# Designing a nanobody against Cas2

The starting design is a nanobody (VHH) modelled with its CDR3 loop lying along a strand of the target, the CRISPR-associated endoribonuclease Cas2 from Cytophagales.

Target sequence: MLYLASYDIENDKLRLKVANSLLAAGLERLQRSVFVGTLDDGGQQRLLTEINRYLLDADPAGTQFMLMPLAEAYARKTDWLGHGPPDWTYHCHQALTLII

Starting nanobody: QVQLVESGGGVVQAGGSLRLSCAASGSPVRFLFVAWYRQAPGNVRRLVAAIDFTKDTTNYEDSVRGRFTISRDNAENTVSLQMNSLKPEDTAIYYCNVLLQVLETGAFIISWGQGTQVTVSS

Computed backbone of the complex, before any changes:
């Protein structure tokens, strides 16, 4: 399923760990604290568990992480200023193509 | 769109009681996991109580077992920590940590509260 990940994390080391976990899971950075990509149910659960563990190890006051499912059709309708849109075909098709 | 609000801290005499609350506001949610942690001055943050709603399991730190109770308030999207027979050693900043799912969007949120001070005087 396609997901958008977003976070509000003030601690620099923690923020880097979270970003690296998202990249390692195959998500693409859209903005400094916003990522997008496809995760299966196992991948989504492992990612949430890993990120919550990192948050526990830091000063977490007011820290938040969000993982939101997206419909591809609505993702493609997003308006972009500056750096262009992500490769929606790659992100949405990658998980399905591996089955085919 | 979802805000986590902690409440219920304060100053109480030894042997007294407090009820901490951790409420999700903004949109209807399903709690998947909730934990309370505490941090005394100069110490690391430690788990006090946790509830895993997906496994229907509850866990307590040994020093609070039988005195503290974690529960859910059905009407208010709220998890609470009832703290009875309070001791000076329970003095700390208490934090709630939640993993929840927003029902309208399916979004998963991990959030930590800002912390609430509990002070137990003799």
């Amino acid at each position: 399923m396609l997901y958008l990940a977003s976070y509000d994390i003030e601690n620099d080391k923690l923020r880097l760990k979270v970003a690296n976990s998202l990249l390692a899971a195959g998500l693409e950075r859209l903005q400094r604290s916003v990522f997008v990509g496809t995760l299966d149910d196992g991948g989504q659960q492992r990612l949430l568990t890993e990120i919550n563990r990192y948050l526990l190890d830091a000063d977490p006051a007011g820290t938040q992480f969000m993982l939101m499912p997206l419909a591809e059709a609505y993702a493609r309708k997003t308006d972009w200023l500056g750096h262009g849109p992500p490769d929606w075909t790659y992100h949405c098709h990658q998980a399905l193509t591996l089955i085919i | 769109q979802v805000q986590l609000v902690e409440s219920g801290g304060g100053v109480v005499q030894a042997g007294g009681s407090l009820r901490l609350s951790c409420a999700a506001s903004g949109s209807p949610v399903r709690f998947l996991f909730v934990a309370w942690y505490r941090q005394a001055p100069g110490n690391v943050r430690r788990l006090v109580a946790a509830i895993d709603f997906t496994k229907d399991t509850t866990n307590y730190e040994d020093s609070v077992r039988g005195r503290f109770t974690i529960s859910r308030d059905n009407a208010e999207n709220t998890v609470s920590l009832q703290m009875n027979s309070l001791k000076p050693e329970d003095t700390a900043i208490y934090y709630c940590n939640v993993l929840l799912q927003v029902l309208e969007t399916g979004a998963f949120i991990i959030s930590w509260g800002q912390g609430t001070q509990v002070t137990v005087s003799s």

Numbering runs sequentially along each chain rather than following an antibody scheme. Every structure and binding outcome here is a prediction, with no measurement behind it.

The binder's F108 and I110 form backbone hydrogen bonds with target strand residues L67 and F65. Their side chains reach a neighboring target helix, F108 at Q44 and L48, and I110 at L48, I51, N52 and L55. The binder's A107 and I109 rest on the strand, and its N97 hydrogen-bonds to target N52. From the framework, Y37 and W112 meet target L56, while R45 forms a salt bridge with target D59.

Each candidate is compared with the parent sequence, the best design up to that point. All changes are in the binder.

## 1. What does A107Y + F108L + S111Y do?

Computed binding goes down sharply. In the parent, A107 sits against target M68, F108 covers target Q44 and L48, and S111 only grazes the target. The candidate has no reliable pose, so its contacts are unknown. The tyrosines may crowd the strand, or leucine may cover the helix less well.

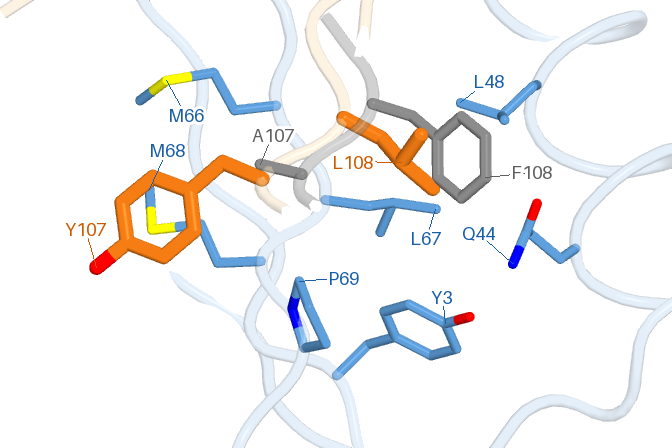
F108L and A107Y near target Q44, L48 and M68, with old side chains gray, new ones orange and target residues blue. The close-ups each come from a single predicted structure, whose polar contacts are dashed; the text goes by what most predictions agree on, which may be fewer bonds.

## 2. How does A107I + S111Q fare?

This pair is predicted to destabilize the complex severely, and no trustworthy pose emerges. Both changes enlarge small residues beside the target strand, at M68 and at T63 and Q64 respectively. Space may be limited there, though either change could be responsible.

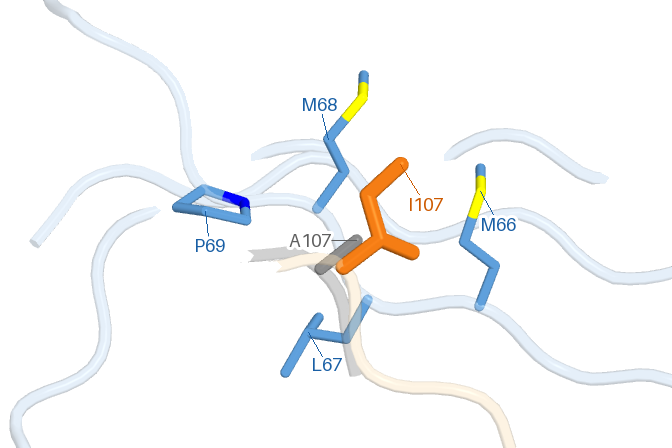
A107I beside target M66, L67, M68 and P69.

## 3. What follows from G106L + F108L + I110Q?

The candidate scores far below the parent and cannot be placed with confidence. G106, which skims target L67 and P69, gains a side chain, and F108 loses its ring. Glutamine at 110 brings a polar amide to a largely hydrophobic patch around target L48, I51, L55 and F65, a plausible but unisolated cost.

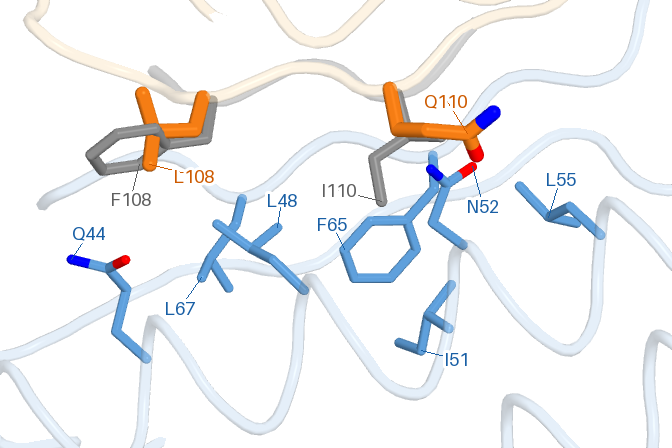
F108L and I110Q near target L48, I51, L55 and F65, with the candidate overlaid on the parent's pose.

## 4. What happens with F108V + I109V + I110F?

Predicted affinity falls steeply, leaving no dependable pose. The changes shrink the side chains facing target Q44 and L48 (108) and Q64 and M66 (109), and enlarge the one between helix and strand (110). All stay hydrophobic, which suggests that shape also matters.

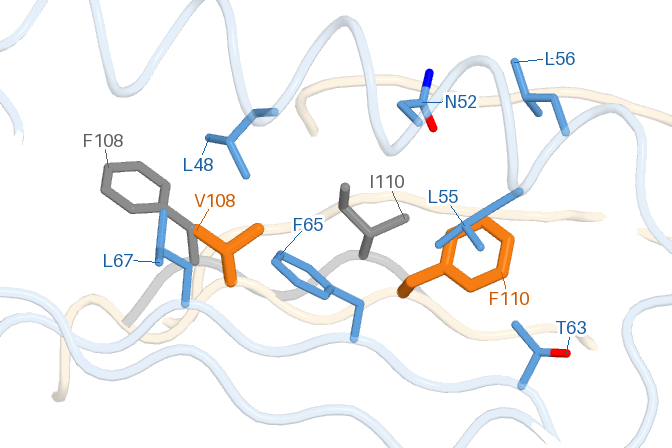
I110F and F108V near target L48, N52, L55 and F65.

## 5. Where does T105S + G106K + F108M lead?

The modelled interaction gets stronger, and this candidate becomes the parent sequence. Flexible, hydrophobic M108 keeps the contact with target L48 and the backbone bond to L67, but gives up Q44. K106 leans on target P69, which glycine only brushed, while S105 remains peripheral.

Elsewhere, the binder's W112 gains a hydrogen bond to target N52, A107 reaches target M66, and I110 loses target L55. No single change can take the credit.

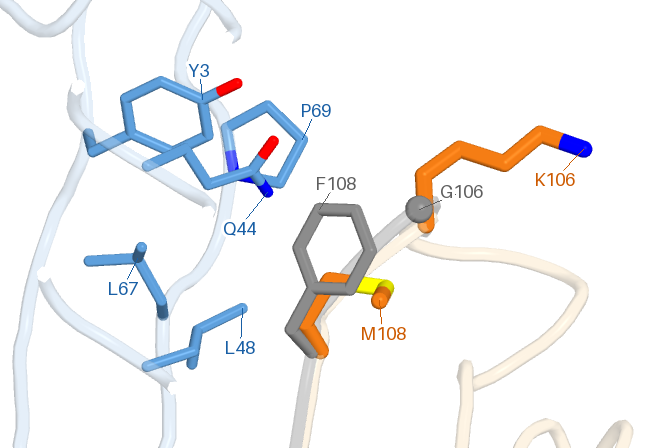
F108M and G106K near target Q44, L48, L67 and P69.

## 6. What comes of K106S + I110F + S111A?

Computed binding goes down a long way, and the pose becomes uncertain. The changes remove the lysine lying on target P69 and the serine hydroxyl that, in this parent, bonds to target Q64. They also put a rigid ring where I110 fits against target L48, N52 and F65. Any of these could contribute.

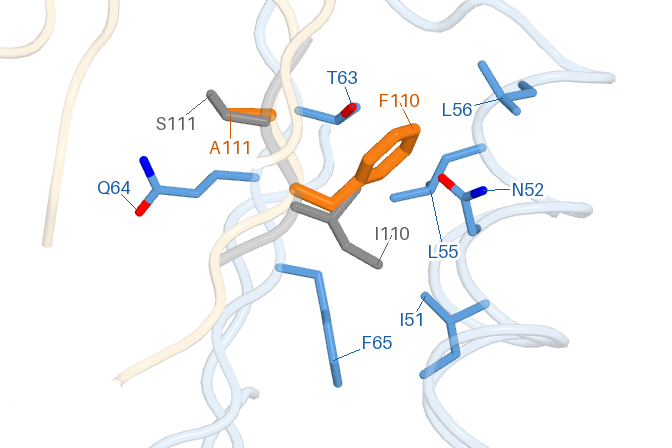
I110F and S111A near target N52, L55, Q64 and F65.

## 7. What is the effect of N97H + M108F?

Predicted affinity rises, and both changes pass into the parent sequence. H97 retains asparagine's hydrogen bond to target N52 and adds packing against L55 and L56. A polar ring seems well suited to this mixed stretch of helix. The restored F108 again covers target Q44 as well as L48.

The binder's Y95 now meets target P60, W112 bonds to the backbone of target L55, and I110 trades target L48 for L55. The share due to each change is unknown.

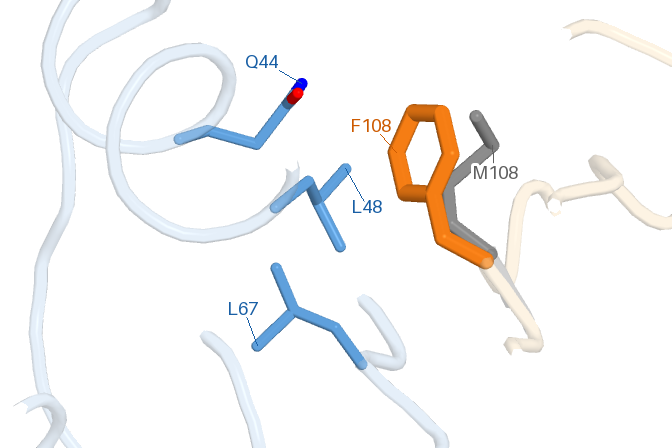
M108F beside target Q44, L48 and L67.

## 8. How does I110Y compare?

It scores far below the parent, with no credible pose. I110 nestles among target I51, N52, L55 and F65 while its backbone pairs with F65. Tyrosine is longer and carries a hydroxyl, so it probably cannot fit there without disturbing that pairing. Here the loss belongs to position 110 alone.

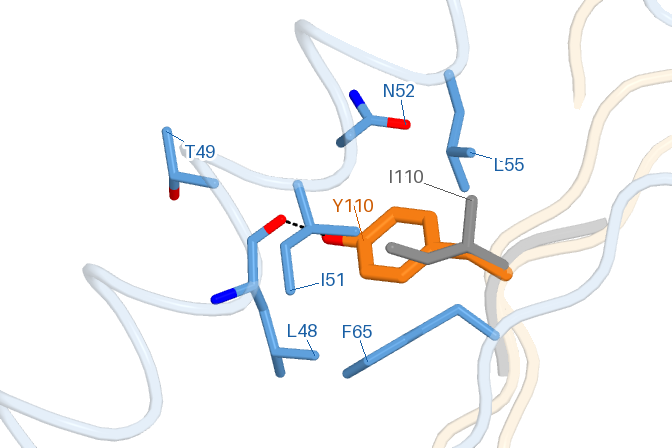
I110Y among target L48, I51, N52, L55 and F65.

## 9. What does H97M + A107M + I110V bring?

The modelled interaction gets much weaker, and no pose is well supported. Methionine cannot reproduce H97's hydrogen bond to target N52, M107 adds bulk beside target M68, and valine offers less surface to target I51 and L55. These possible costs cannot be separated.

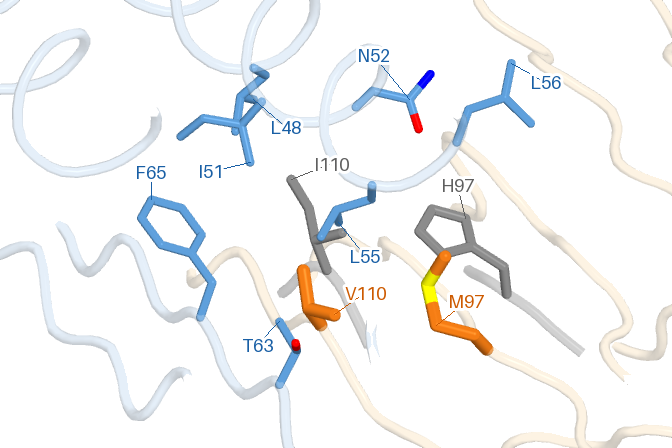
I110V and H97M near target I51, N52, L55 and L56.

## 10. How does L99A + I109V turn out?

Computed binding goes down. L99 lightly touches target L48 and N52, whereas alanine makes no lasting contact. V109 still lies against target Q64 and M66, and the binder's S111 gains a hydrogen bond to Q64. The contacts point toward the shortening at 99, but valine may contribute too.

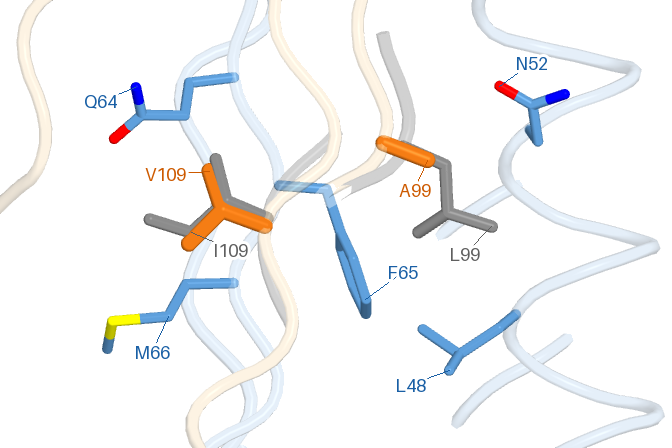
I109V and L99A near target L48, N52, Q64 and M66.

## 11. What does F108V do by itself?

It is predicted to destabilize the complex greatly. Valine keeps the backbone bond to target L67 and the contact with L48, but misses Q44. The binder's H97 also loses target L55 and L56, and I110 loses target I51. Methionine missed Q44 too, yet appeared in an improved candidate, so the likelier problem is that short, branched valine leaves the packing along the helix loose.

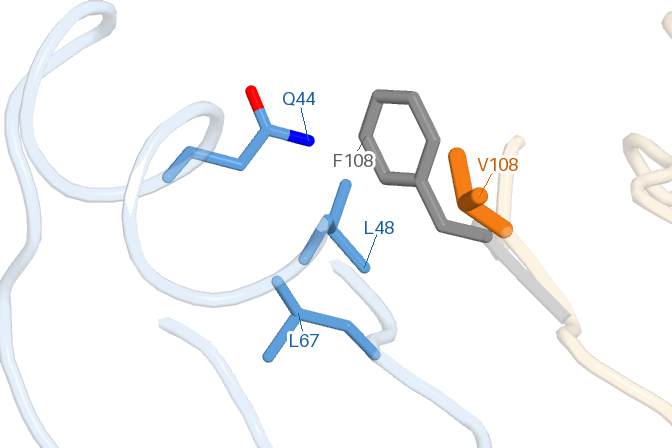
F108V beside target Q44, L48 and L67.

## 12. What happens with I109R?

Predicted affinity falls markedly. Isoleucine lies across target Q64 and M66, while arginine holds only M66. A β-branched, hydrophobic residue generally suits a paired strand, and the long, charged replacement has no salt bridge to compensate. The modest contact loss does not fully explain so large a drop.

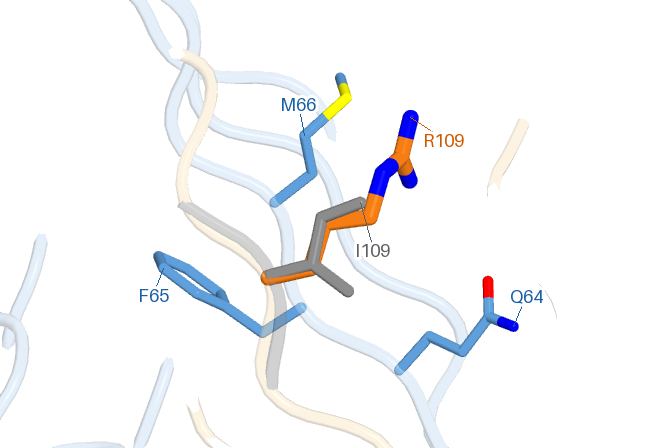
I109R beside target Q64, F65 and M66.

## 13. How does F108P + I109V + S111R fare?

The candidate scores well below the parent, by a wide margin, and has no convincing pose. Proline removes the ring that covers target Q44 and L48, and its missing backbone NH could disrupt pairing with L67. The smaller V109 and the bulky R111, both at positions near target Q64, may add to the loss.

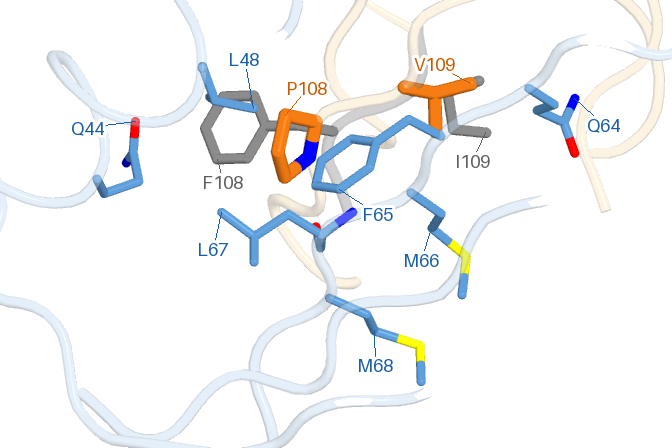
F108P and I109V near target Q44, L48, Q64 and L67, with the candidate overlaid on the parent's pose.

## 14. What follows from L99M + S105E?

Computed binding stays about level, and the parent is kept. M99 presses more fully against target L48 and N52 than leucine does, while E105, like serine, only skirts target P69. The binder's S111 gains a hydrogen bond to target Q64. Both replacements seem tolerated, but the added contacts bring no clear benefit.

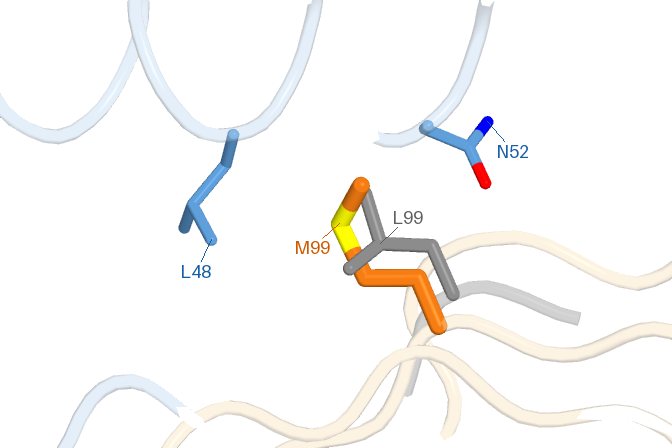
L99M beside target L48 and N52.

## 15. What is the effect of L99S?

The modelled interaction gets far weaker. Small, polar serine loses leucine's light contact with target L48 and N52. The binder's H97, I110 and Y95 also slip from target L55, I51 and P60 respectively, and new contacts along the strand do not compensate. Taken with the alanine and methionine candidates, this suggests that a large hydrophobic residue at 99 supports the surrounding interface.

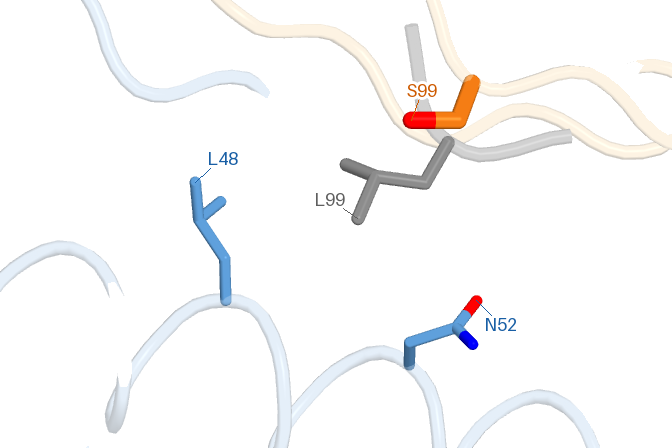
L99S beside target L48 and N52.

## 16. How does F33N compare?

Predicted affinity is essentially unchanged, so the parent stays. F33, in CDR1, rests on target L56, whereas asparagine only brushes target N52. The ring's contact appears dispensable, perhaps because the binder's H97 and W112 also cover L56.

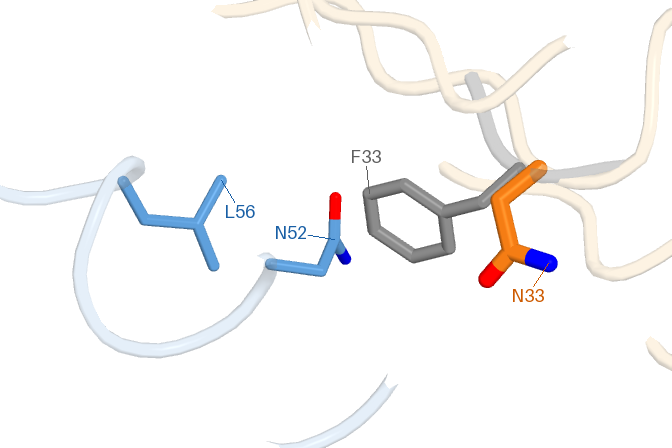
F33N near target N52 and L56.

## 17. What comes of K106G?

This change is predicted to stabilize the complex, and it is carried forward. Lysine's packing on target P69 gives way to glycine's faint contact with L67 and P69. The binder's S111 gains a hydrogen bond to target Q64, but that bond also appears in lower-scoring candidates, so the contacts do not explain the gain. Glycine may let the loop turn more comfortably.

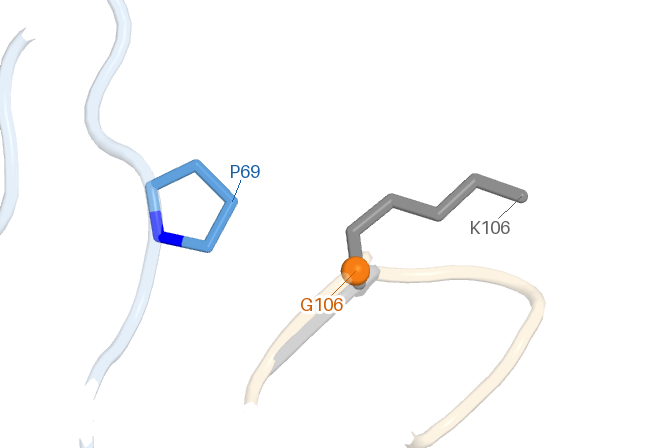
K106G beside target P69.

## The best design

The last candidate is the best overall, and its computed binding is far above that of the start.

Final nanobody: QVQLVESGGGVVQAGGSLRLSCAASGSPVRFLFVAWYRQAPGNVRRLVAAIDFTKDTTNYEDSVRGRFTISRDNAENTVSLQMNSLKPEDTAIYYCHVLLQVLESGAFIISWGQGTQVTVSS

With positions 106 and 108 back at their original residues, it differs from the start only by N97H + T105S. Its interface is modelled with confidence. H97 has the clearer structural role, though neither change is tested alone.

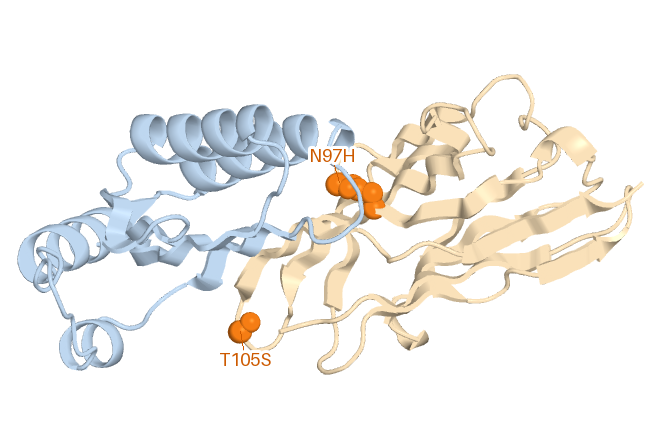
The final complex, with the target pale blue, the binder pale orange and side chains that differ from the start as orange spheres.

## What this target wants from a binder

The predictions favor a CDR3 that pairs its backbone with target F65 and L67 while covering the adjacent helix. In the binder, that means a large hydrophobic residue at 108, with phenylalanine reaching target Q44 and L48, and isoleucines at 109, over target Q64, and 110, between helix and strand.

They also favor histidine at 97, which bonds to target N52 and packs against L55 and L56, and leucine or methionine at 99. Glycine is preferred to lysine at 106. Framework residues R45, Y95 and W112 complete the modelled interface around target P60, while positions 33 and 105 seem more permissive.

The clearest changes to avoid are L99S, F108V, I109R and I110Y, each predicted to weaken binding greatly on its own. Keeping A107 and S111 small is prudent, although larger residues there are tested only alongside other changes.